The target is the exosporium leader peptide from Paenibacillus, possibly a single domain of it.

Target sequence: MATILDYQTNDALIGGGSLPFPVTNPLLGGVELEVATINLTPAATTNLLRFEGTIGWQPDLLLATPLLPILQVRIRVGSPTGTVIYETDDSALIGTGVLTTITDNILTVSFQHSIQASVVPAGSQSYFLTVAVRGLGSISIRGPVHFGAFVIAP

Starting nanobody, numbered sequentially along the chain: QVQLQESGGGLVQPGGSLRLSCAASGLTSSGYYMSWYRQAPGKERELVATTFSIGDVTQYADSVKGRFTISRDNAKNTVSLQMNSLKPEDTAVYYCNLDLLRRGRAPRYWGQGTQVTVSS

Here is the predicted structure of the unmutated complex.
């Protein structure tokens, strides 16, 4: 029977709001933005670390340019530039044509990810939820931003 | 499924030029990024240049601006990287990359890489 030993959360942005700076491609002079951090301390290397998160985001639409950003989402361990233990992405191209629809709606990406504690450094560690752009253009983080994790004894 | 084939790498003297080529097959969408990355031994893979499939939209890493030019041939689904004024620090394996845009996940594809060596 699995036992929840701990649950840590960070609601970095609750509901409707925005971070004031657009996020751009860090390999082209932008930054990978840390949006939430949690700390976990497993009791044993056999523990599972189960992560969850939700990010509300919006592509920044510039009418004169066909730039279509791809949201990149990562979990990093140890530091904001530490080892990536999870990555996903999202994009806002709707339709089958080249630029058939670019929505001004806020989009939501949600994720869950589990690892064994043995695959990260022992003891207490910080885990960093980061966002960036792949490709060109920029995005805005509109919220919500939720990051959480469980420490689970299997 | 998308497949990428690079060509055009080789050995060149400092100050010389090379032209890399990457052909894509199996494309099912007209919205995508084609990019060149490079990786020197013991270093992380870095973005060199990127272009979007539509319009004249390109961007370059600062280290190659003014020396490298990315271009595409839409009839052949091919992207090229013209590399001029090559320096020893440009020595790396060069990888073609494609990010396919869709609603939701944007799949990534990689070529096998082509070696570029700049040495006396």
């Amino acid at each position: 029977m699995a036992t929840i030993l701990d649950y840590q959360t960070n609601d970095a942005l609750i509901g409707g709001g925005s971070l004031p700076f657009p996020v751009t491609n860090p390999l082209l002079g932008g930054v990978e933005l840390e949006v939430a951090t949690i700390n976990l301390t497993p009791a044993a290397t056999t523990n599972l670390l189960r992560f969850e998160g939700t990010i509300g985001w919006q592509p920044d639409l510039l009418l004169a340019t066909p730039l279509l950003p791809i949201l990149q989402v990562r979990i990093r361990v140890g530091s904001p530039t530490g080892t990536v233990i999870y990555e996903t992405d999202d994009s806002a191209l709707i339709g089958t044509g080249v630029l058939t629809t670019i929505t001004d709606n806020i989009l939501t990406v949600s994720f869950q990810h589990s690892i064994q504690a043995s695959v990260v450094p022992a003891g207490s560690q910080s885990y960093f939820l980061t966002v960036a752009v792949r490709g060109l253009g920029s995005i805005s983080i509109r919220g919500p931003v939720h990051f959480g994790a469980f420490v689970i004894a299997p | 499924q998308v497949q990428l084939q690079e060509s055009g790498g080789g050995l060149v003297q400092p100050g010389g030029s090379l032209r890399l080529s990457c052909a894509a097959s199996g494309l099912t969408s007209s919205g995508y990024y084609m990019s060149w990355y490079r990786q020197a031994p013991g270093k992380e893979r870095e973005l060199v240049a990127t272009t979007f499939s539509i319009g004249d939209v390109t961007q370059y890493a600062d280290s190659v601006k003014g020396r490298f030019t990315i271009s595409r041939d839409n009839a052949k689904n091919t992207v090229s990287l013209q590399m001029n004024s090559l320096k020893p620090e440009d020595t790396a394996v060069y990888y073609c990359n494609l990010d396919l845009l869709r609603r939701g996940r944007a799949p990534r594809y990689w070529g096998q890489g082509t070696q570029v060596t700049v040495s006396s």

None of these binders has been made or assayed, so every structure and every effect on binding is a prediction.

What does D99Y, in the binder's CDR3, do to the starting design?

Result: Computed binding goes down sharply. D99 rests against target I70 and forms a salt bridge with target R134, whereas the tyrosine variant cannot be placed reliably on the target. Losing the charge pair while adding a bulky ring is a likely cause. The starting design remains the incumbent, the best design so far.

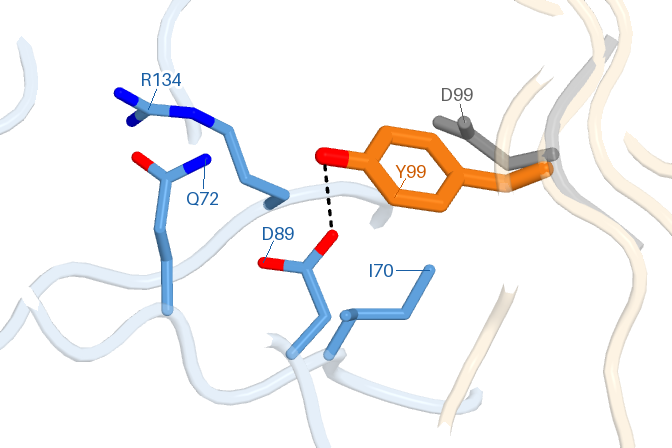
D99Y near target I70, Q72, D89 and R134, with the old side chain in gray, the new one in orange and target residues in blue. Only one of the repeated predictions is pictured each time, with dashes for its possible hydrogen bonds; some don't hold up in repeat predictions, and the text doesn't count them.

How does the charge reversal R108D, later in CDR3, fare?

Result: The swap is computed to be strongly unfavorable. R108 lies against target R134, positive beside positive, so an acid might seem a natural fit. Yet the variant has no dependable binding mode, and the contacts do not reveal why. Arginines can stack despite their charge, which may be what is lost.

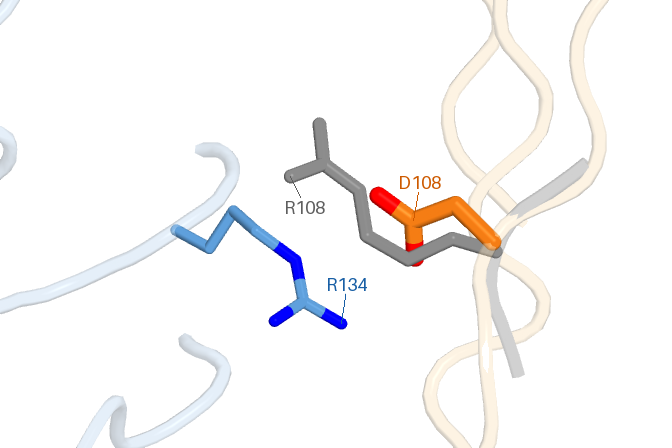
R108D beside target R134, with the variant laid onto the earlier design's pose.

What follows from R102G, in the middle of CDR3?

Result: Computed binding goes down steeply, and the variant's placement is uncertain. R102 hydrogen-bonds to target S91 through its backbone, which glycine could also do in principle. Glycine is much more flexible, however, and may loosen the loop shape that presents this backbone.

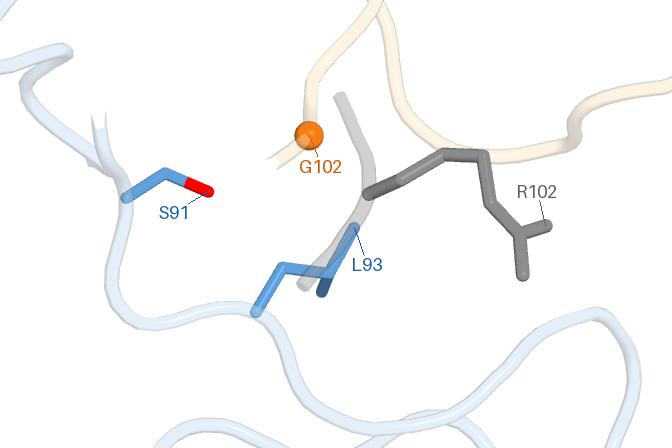
R102G with target S91 and L93.

What is the effect of F52R/I54P/Q59T, all in CDR2?

Result: Together the swaps are computed to be unfavorable. In the incumbent, F52 touches target L68, I54 touches target V98, and Q59 lies against target L28 and L136. The variant has no trustworthy pose. A charge beside leucine, a backbone-restricting proline and a shorter side chain could each disturb this greasy contact, but their effects cannot be separated.

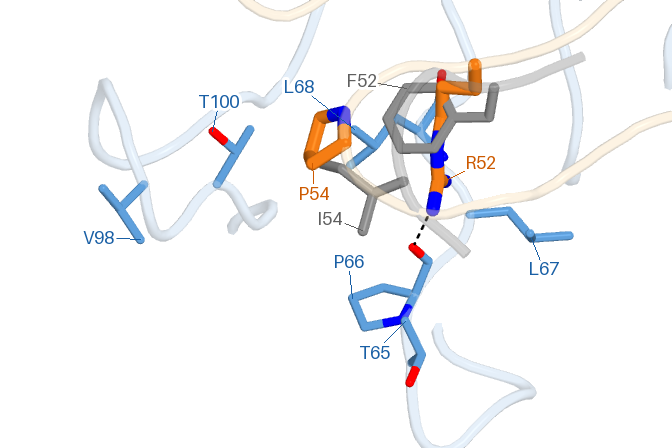
F52R and I54P near target T65, P66, L67, L68, V98 and T100.

Where does T50M, at the base of CDR2, leave the design?

Result: Computed binding is essentially unchanged. T50 contacts target L136, and the longer methionine reaches target G135 as well. Its flexibility may offset the benefit of added nonpolar contact, since a mobile chain pays to be held still. The starting design stays the incumbent.

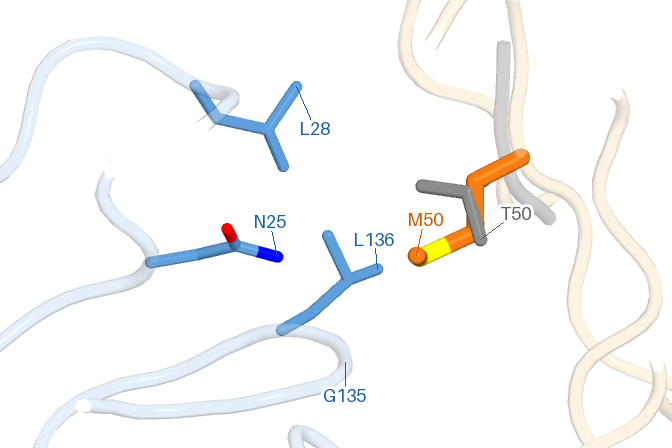
T50M with target N25, L28, G135 and L136.

What happens with G31F, in CDR1?

Result: Computed binding goes up. Glycine makes no lasting contact, while phenylalanine settles against target L68 and L93, and covering these leucines probably explains the gain. The interface also adjusts elsewhere: binder Y37 meets target L27 and binder R108 nears target R74, while binder R103 and G104 give up their backbone-to-backbone hydrogen bonds to target L93 and S91. The G31F design becomes the incumbent.

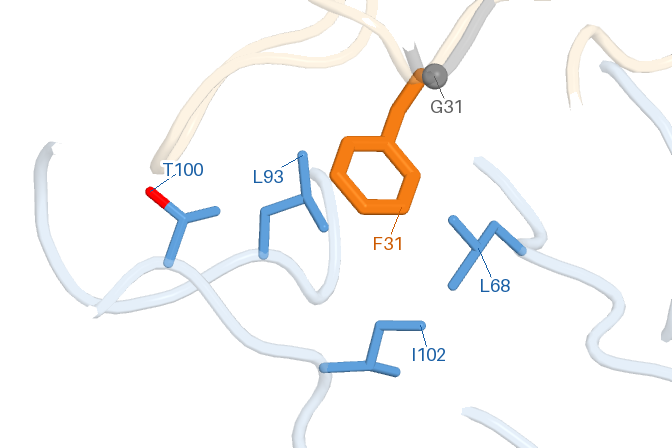
G31F among target L68, L93, T100 and I102.

How does the incumbent respond to R105S, in CDR3?

Result: This swap is computed to be unfavorable. R105 forms a salt bridge with target D89, but serine only grazes target D89, D90 and S91. A short, neutral side chain seems a poor substitute for a long, positive one beside these acids.

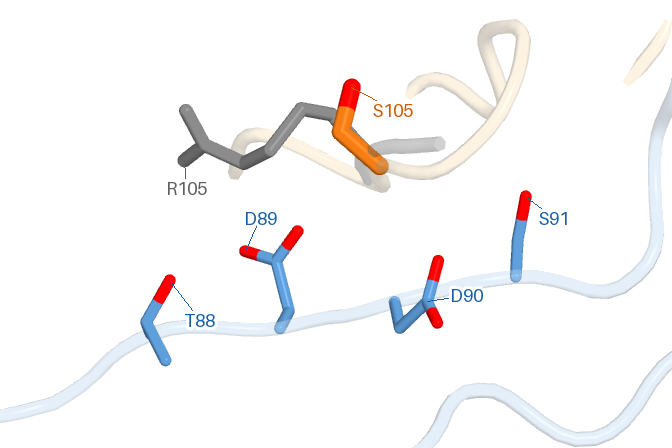
R105S next to target T88, D89, D90 and S91.

What comes of T50D, in CDR2?

Result: Computed binding goes down by a wide margin. Threonine's contact with target L136 disappears, and aspartate merely brushes target G135. The binder's framework residue L47 also loses target L28, although binder V57 regains target L136. The likely cost is stripping water from a charge in a nonpolar site that offers it no partner.

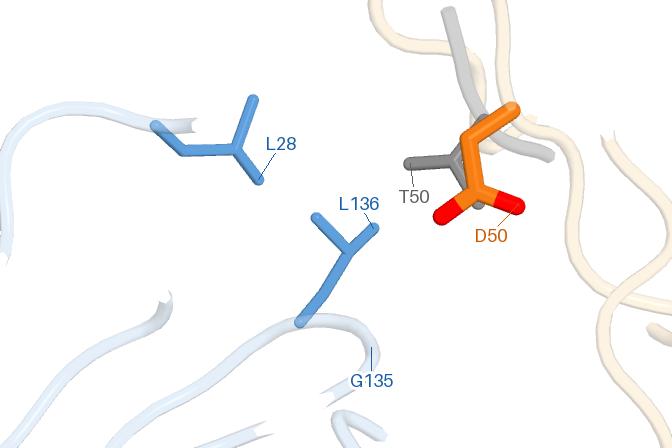
T50D with target L28, G135 and L136.

What does R105Y/A106Q/R108S do in CDR3?

Result: The combination is computed to be highly unfavorable, and no clear binding mode emerges. The swaps replace the salt-bridge partner of target D89, the arginine lying on target R134, and an alanine that fits against target I70 while its backbone hydrogen-bonds to target D89 and R134. Glutamine may crowd that spot, but no swap can be singled out.

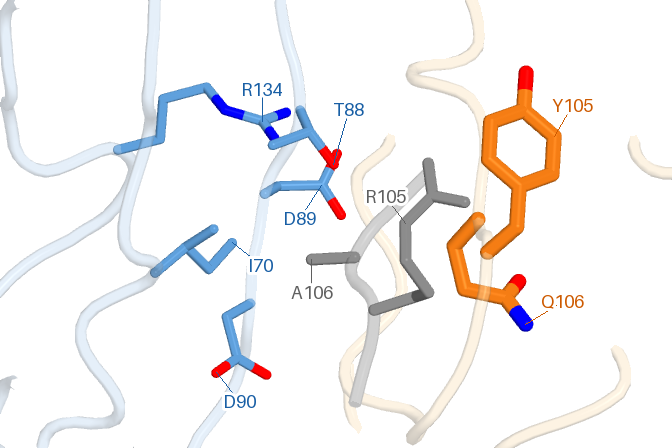
A106Q and R105Y near target I70, T88, D89, D90 and R134, with the variant laid onto the earlier design's pose.

How does Y33W, in CDR1, turn out?

Result: Computed binding goes down markedly. Y33 hydrogen-bonds to the backbone of target L68 and L136 and nestles among target L68, I70, G135 and L136. Tryptophan keeps the bond to L68 but loses the bond to L136 and the packing against L68 and I70. Binder F31 and V57 also part from target L68 and L67, respectively, suggesting that the larger ring pushes the surfaces apart.

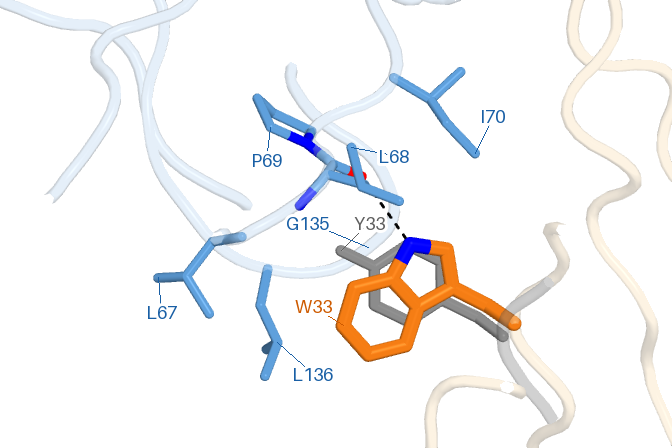
Y33W with target L67, L68, P69, I70, G135 and L136.

What is the outcome of T50I, in CDR2?

Result: The swap is computed to be favorable. Isoleucine keeps threonine's contact with target L136 and adds target G135. Binder Q59 gains a hydrogen bond to target N25 and a contact with target L27, though binder F31, Y37 and L47 each lose some leucine contact.

Methionine reached the same target residues without benefit, albeit before G31F was present. Shape may therefore matter: isoleucine retains threonine's stiff branching while being fully nonpolar. The incumbent is now G31F/T50I.

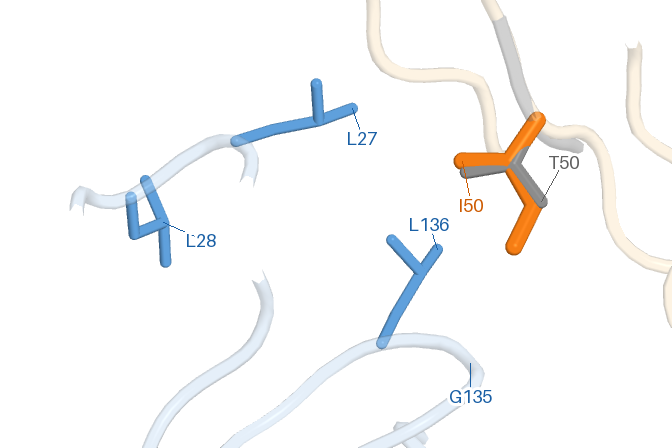
T50I with target L27, L28, G135 and L136.

What does R108E, in CDR3, bring about?

Result: Computed binding goes down heavily, with no reliable pose for the variant. R108 sits near target R74 and R134 and presses against the latter, yet glutamate fares as poorly as aspartate did. Charge matching does not explain this. Arginine may contribute through packing or by maintaining the shape of CDR3.

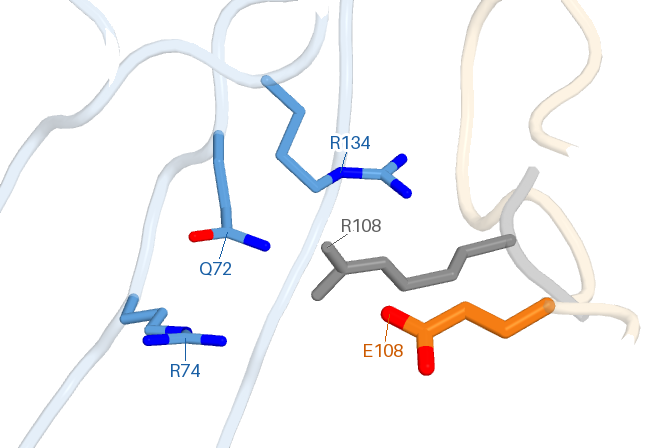
R108E near target Q72, R74 and R134.

What difference does Y33L make in CDR1?

Result: It is computed to be unfavorable. Leucine still touches target G135 and L136, but it cannot supply tyrosine's hydrogen bonds to the target backbone, and it loses contact with target L68 and I70. New contacts elsewhere, including binder F31 with target G97 and binder V57 with target P66, apparently do not compensate. Alongside tryptophan, this suggests a site sensitive to both polarity and size.

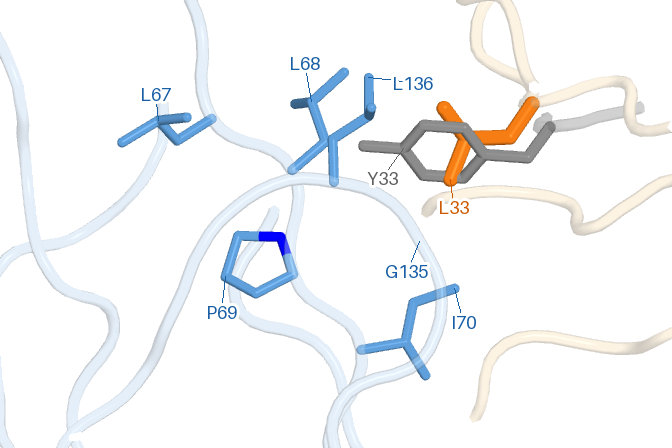
Y33L with target L67, L68, P69, I70, G135 and L136.

How does F31I, in CDR1, compare with the incumbent?

Result: Computed binding holds about level. In this incumbent F31 lies against target L93 and T100, and isoleucine does the same. The site seems to reward nonpolar bulk without requiring an aromatic ring. F31 is retained.

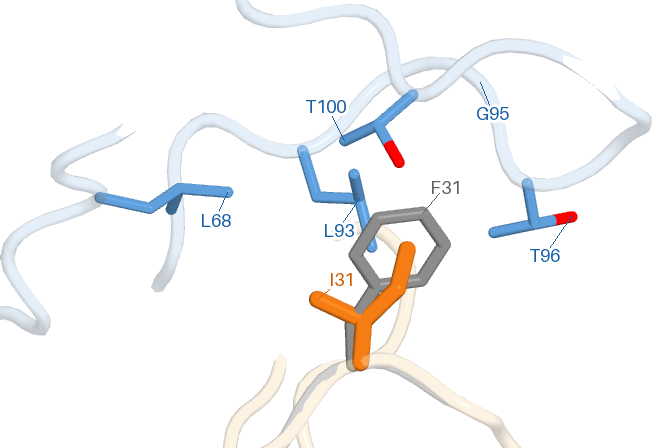
F31I among target L68, L93, G95, T96 and T100.

What happens when Y33H/R103K/P107D changes CDR1 and CDR3 together?

Result: Computed binding goes up. Histidine preserves tyrosine's hydrogen bonds to the backbone of target L68 and L136 and its packing on target G135 and L136, while giving up packing on target L68 and I70. R103 rested on target I94, whereas lysine only skims target L93 and I94. P107 was in faint contact with target D89 and R134, and aspartate has no persistent partner.

Elsewhere, binder A106 gains a backbone-to-backbone hydrogen bond with target D89, while binder R105 loses its salt bridge to that residue, so the bridge appears dispensable here. Removing proline may let CDR3 settle differently, but the gain cannot be assigned to any one swap. All three join the incumbent.

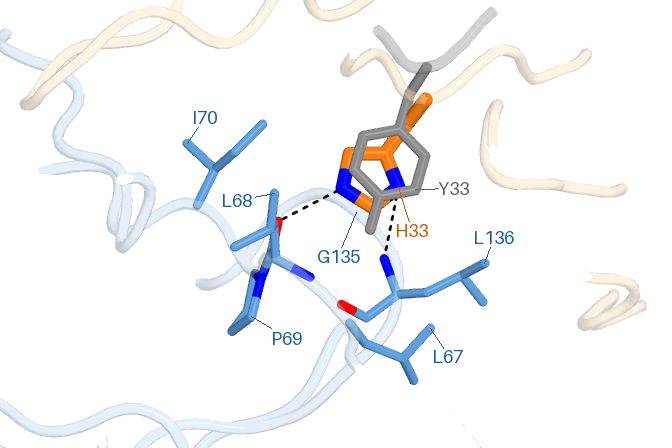
Y33H with target L67, L68, P69, I70, G135 and L136.

What does G104E do in CDR3?

Result: The swap is computed to be severely unfavorable. Glycine lightly touches target D89, D90, S91 and L93, while glutamate makes no stable contact. Hydrogen bonds also vanish between binder H33 and target L68, binder Q59 and target N25, and binder A106 and target D89. Repulsion from the target's aspartates, or loss of a turn that needs glycine, could shift the whole binder.

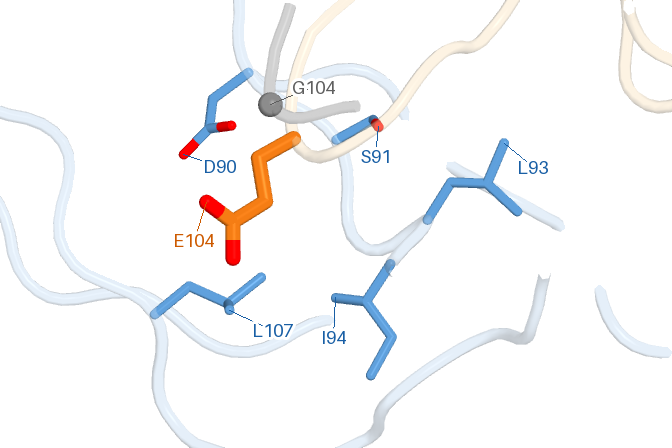
G104E near target D90, S91, L93, I94 and L107.

How does H33L, in CDR1, affect the incumbent?

Result: Computed binding goes down. Leucine keeps contact with target G135 and L136 and adds target I70, but histidine's hydrogen bonds to the backbone of target L68 and L136 are gone. As with Y33L, nonpolar contact seems unable to replace them. H33 stays.

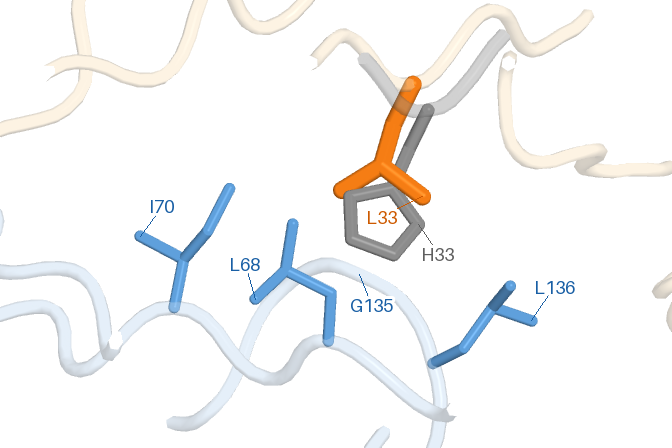
H33L with target L68, I70, G135 and L136.

The best design overall is G31F/Y33H/T50I/R103K/P107D. Its computed binding is far above that of the starting nanobody, and its interface is predicted with confidence.

Final sequence: QVQLQESGGGLVQPGGSLRLSCAASGLTSSFYHMSWYRQAPGKERELVAITFSIGDVTQYADSVKGRFTISRDNAKNTVSLQMNSLKPEDTAVYYCNLDLLRKGRADRYWGQGTQVTVSS

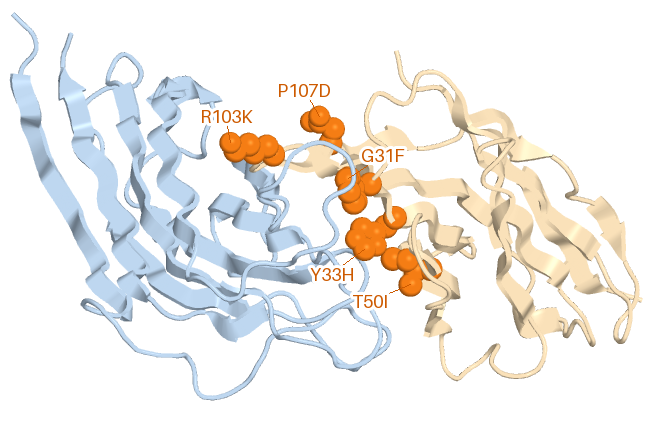
The final complex, with the target in pale blue, the binder in pale orange and the side chains that differ from the start as orange spheres.

For this target, the predictions favor nonpolar cover for its leucine-rich loops, combined with well-placed hydrogen bonds to its backbone. Binder position 31 suits a bulky hydrophobe, phenylalanine or isoleucine, near target L93. Position 50 does best with isoleucine against target G135 and L136. Position 33 suits histidine or tyrosine, rings that can hydrogen-bond to the backbone of target L68 and L136. Around these, binder L47, F52, V57 and Q59 cover target L27, L28, L67, L68 and L136, with Q59 also bonding to target N25.

In CDR3, the predictions favor keeping D99 paired with target R134, arginine at 102, 105 and 108, and glycine at 104. Binder L101 and A106 pack against target I70, while the loop's backbone bonds to target S91 and D89.

The predictions disfavor an acid at binder positions 50, 104 or 108, tryptophan or leucine at 33, tyrosine at 99, glycine at 102 and serine at 105. Position 108 carries the broader lesson: like charges that sit close together are not necessarily a flaw, and reversing one can sharply lower computed binding.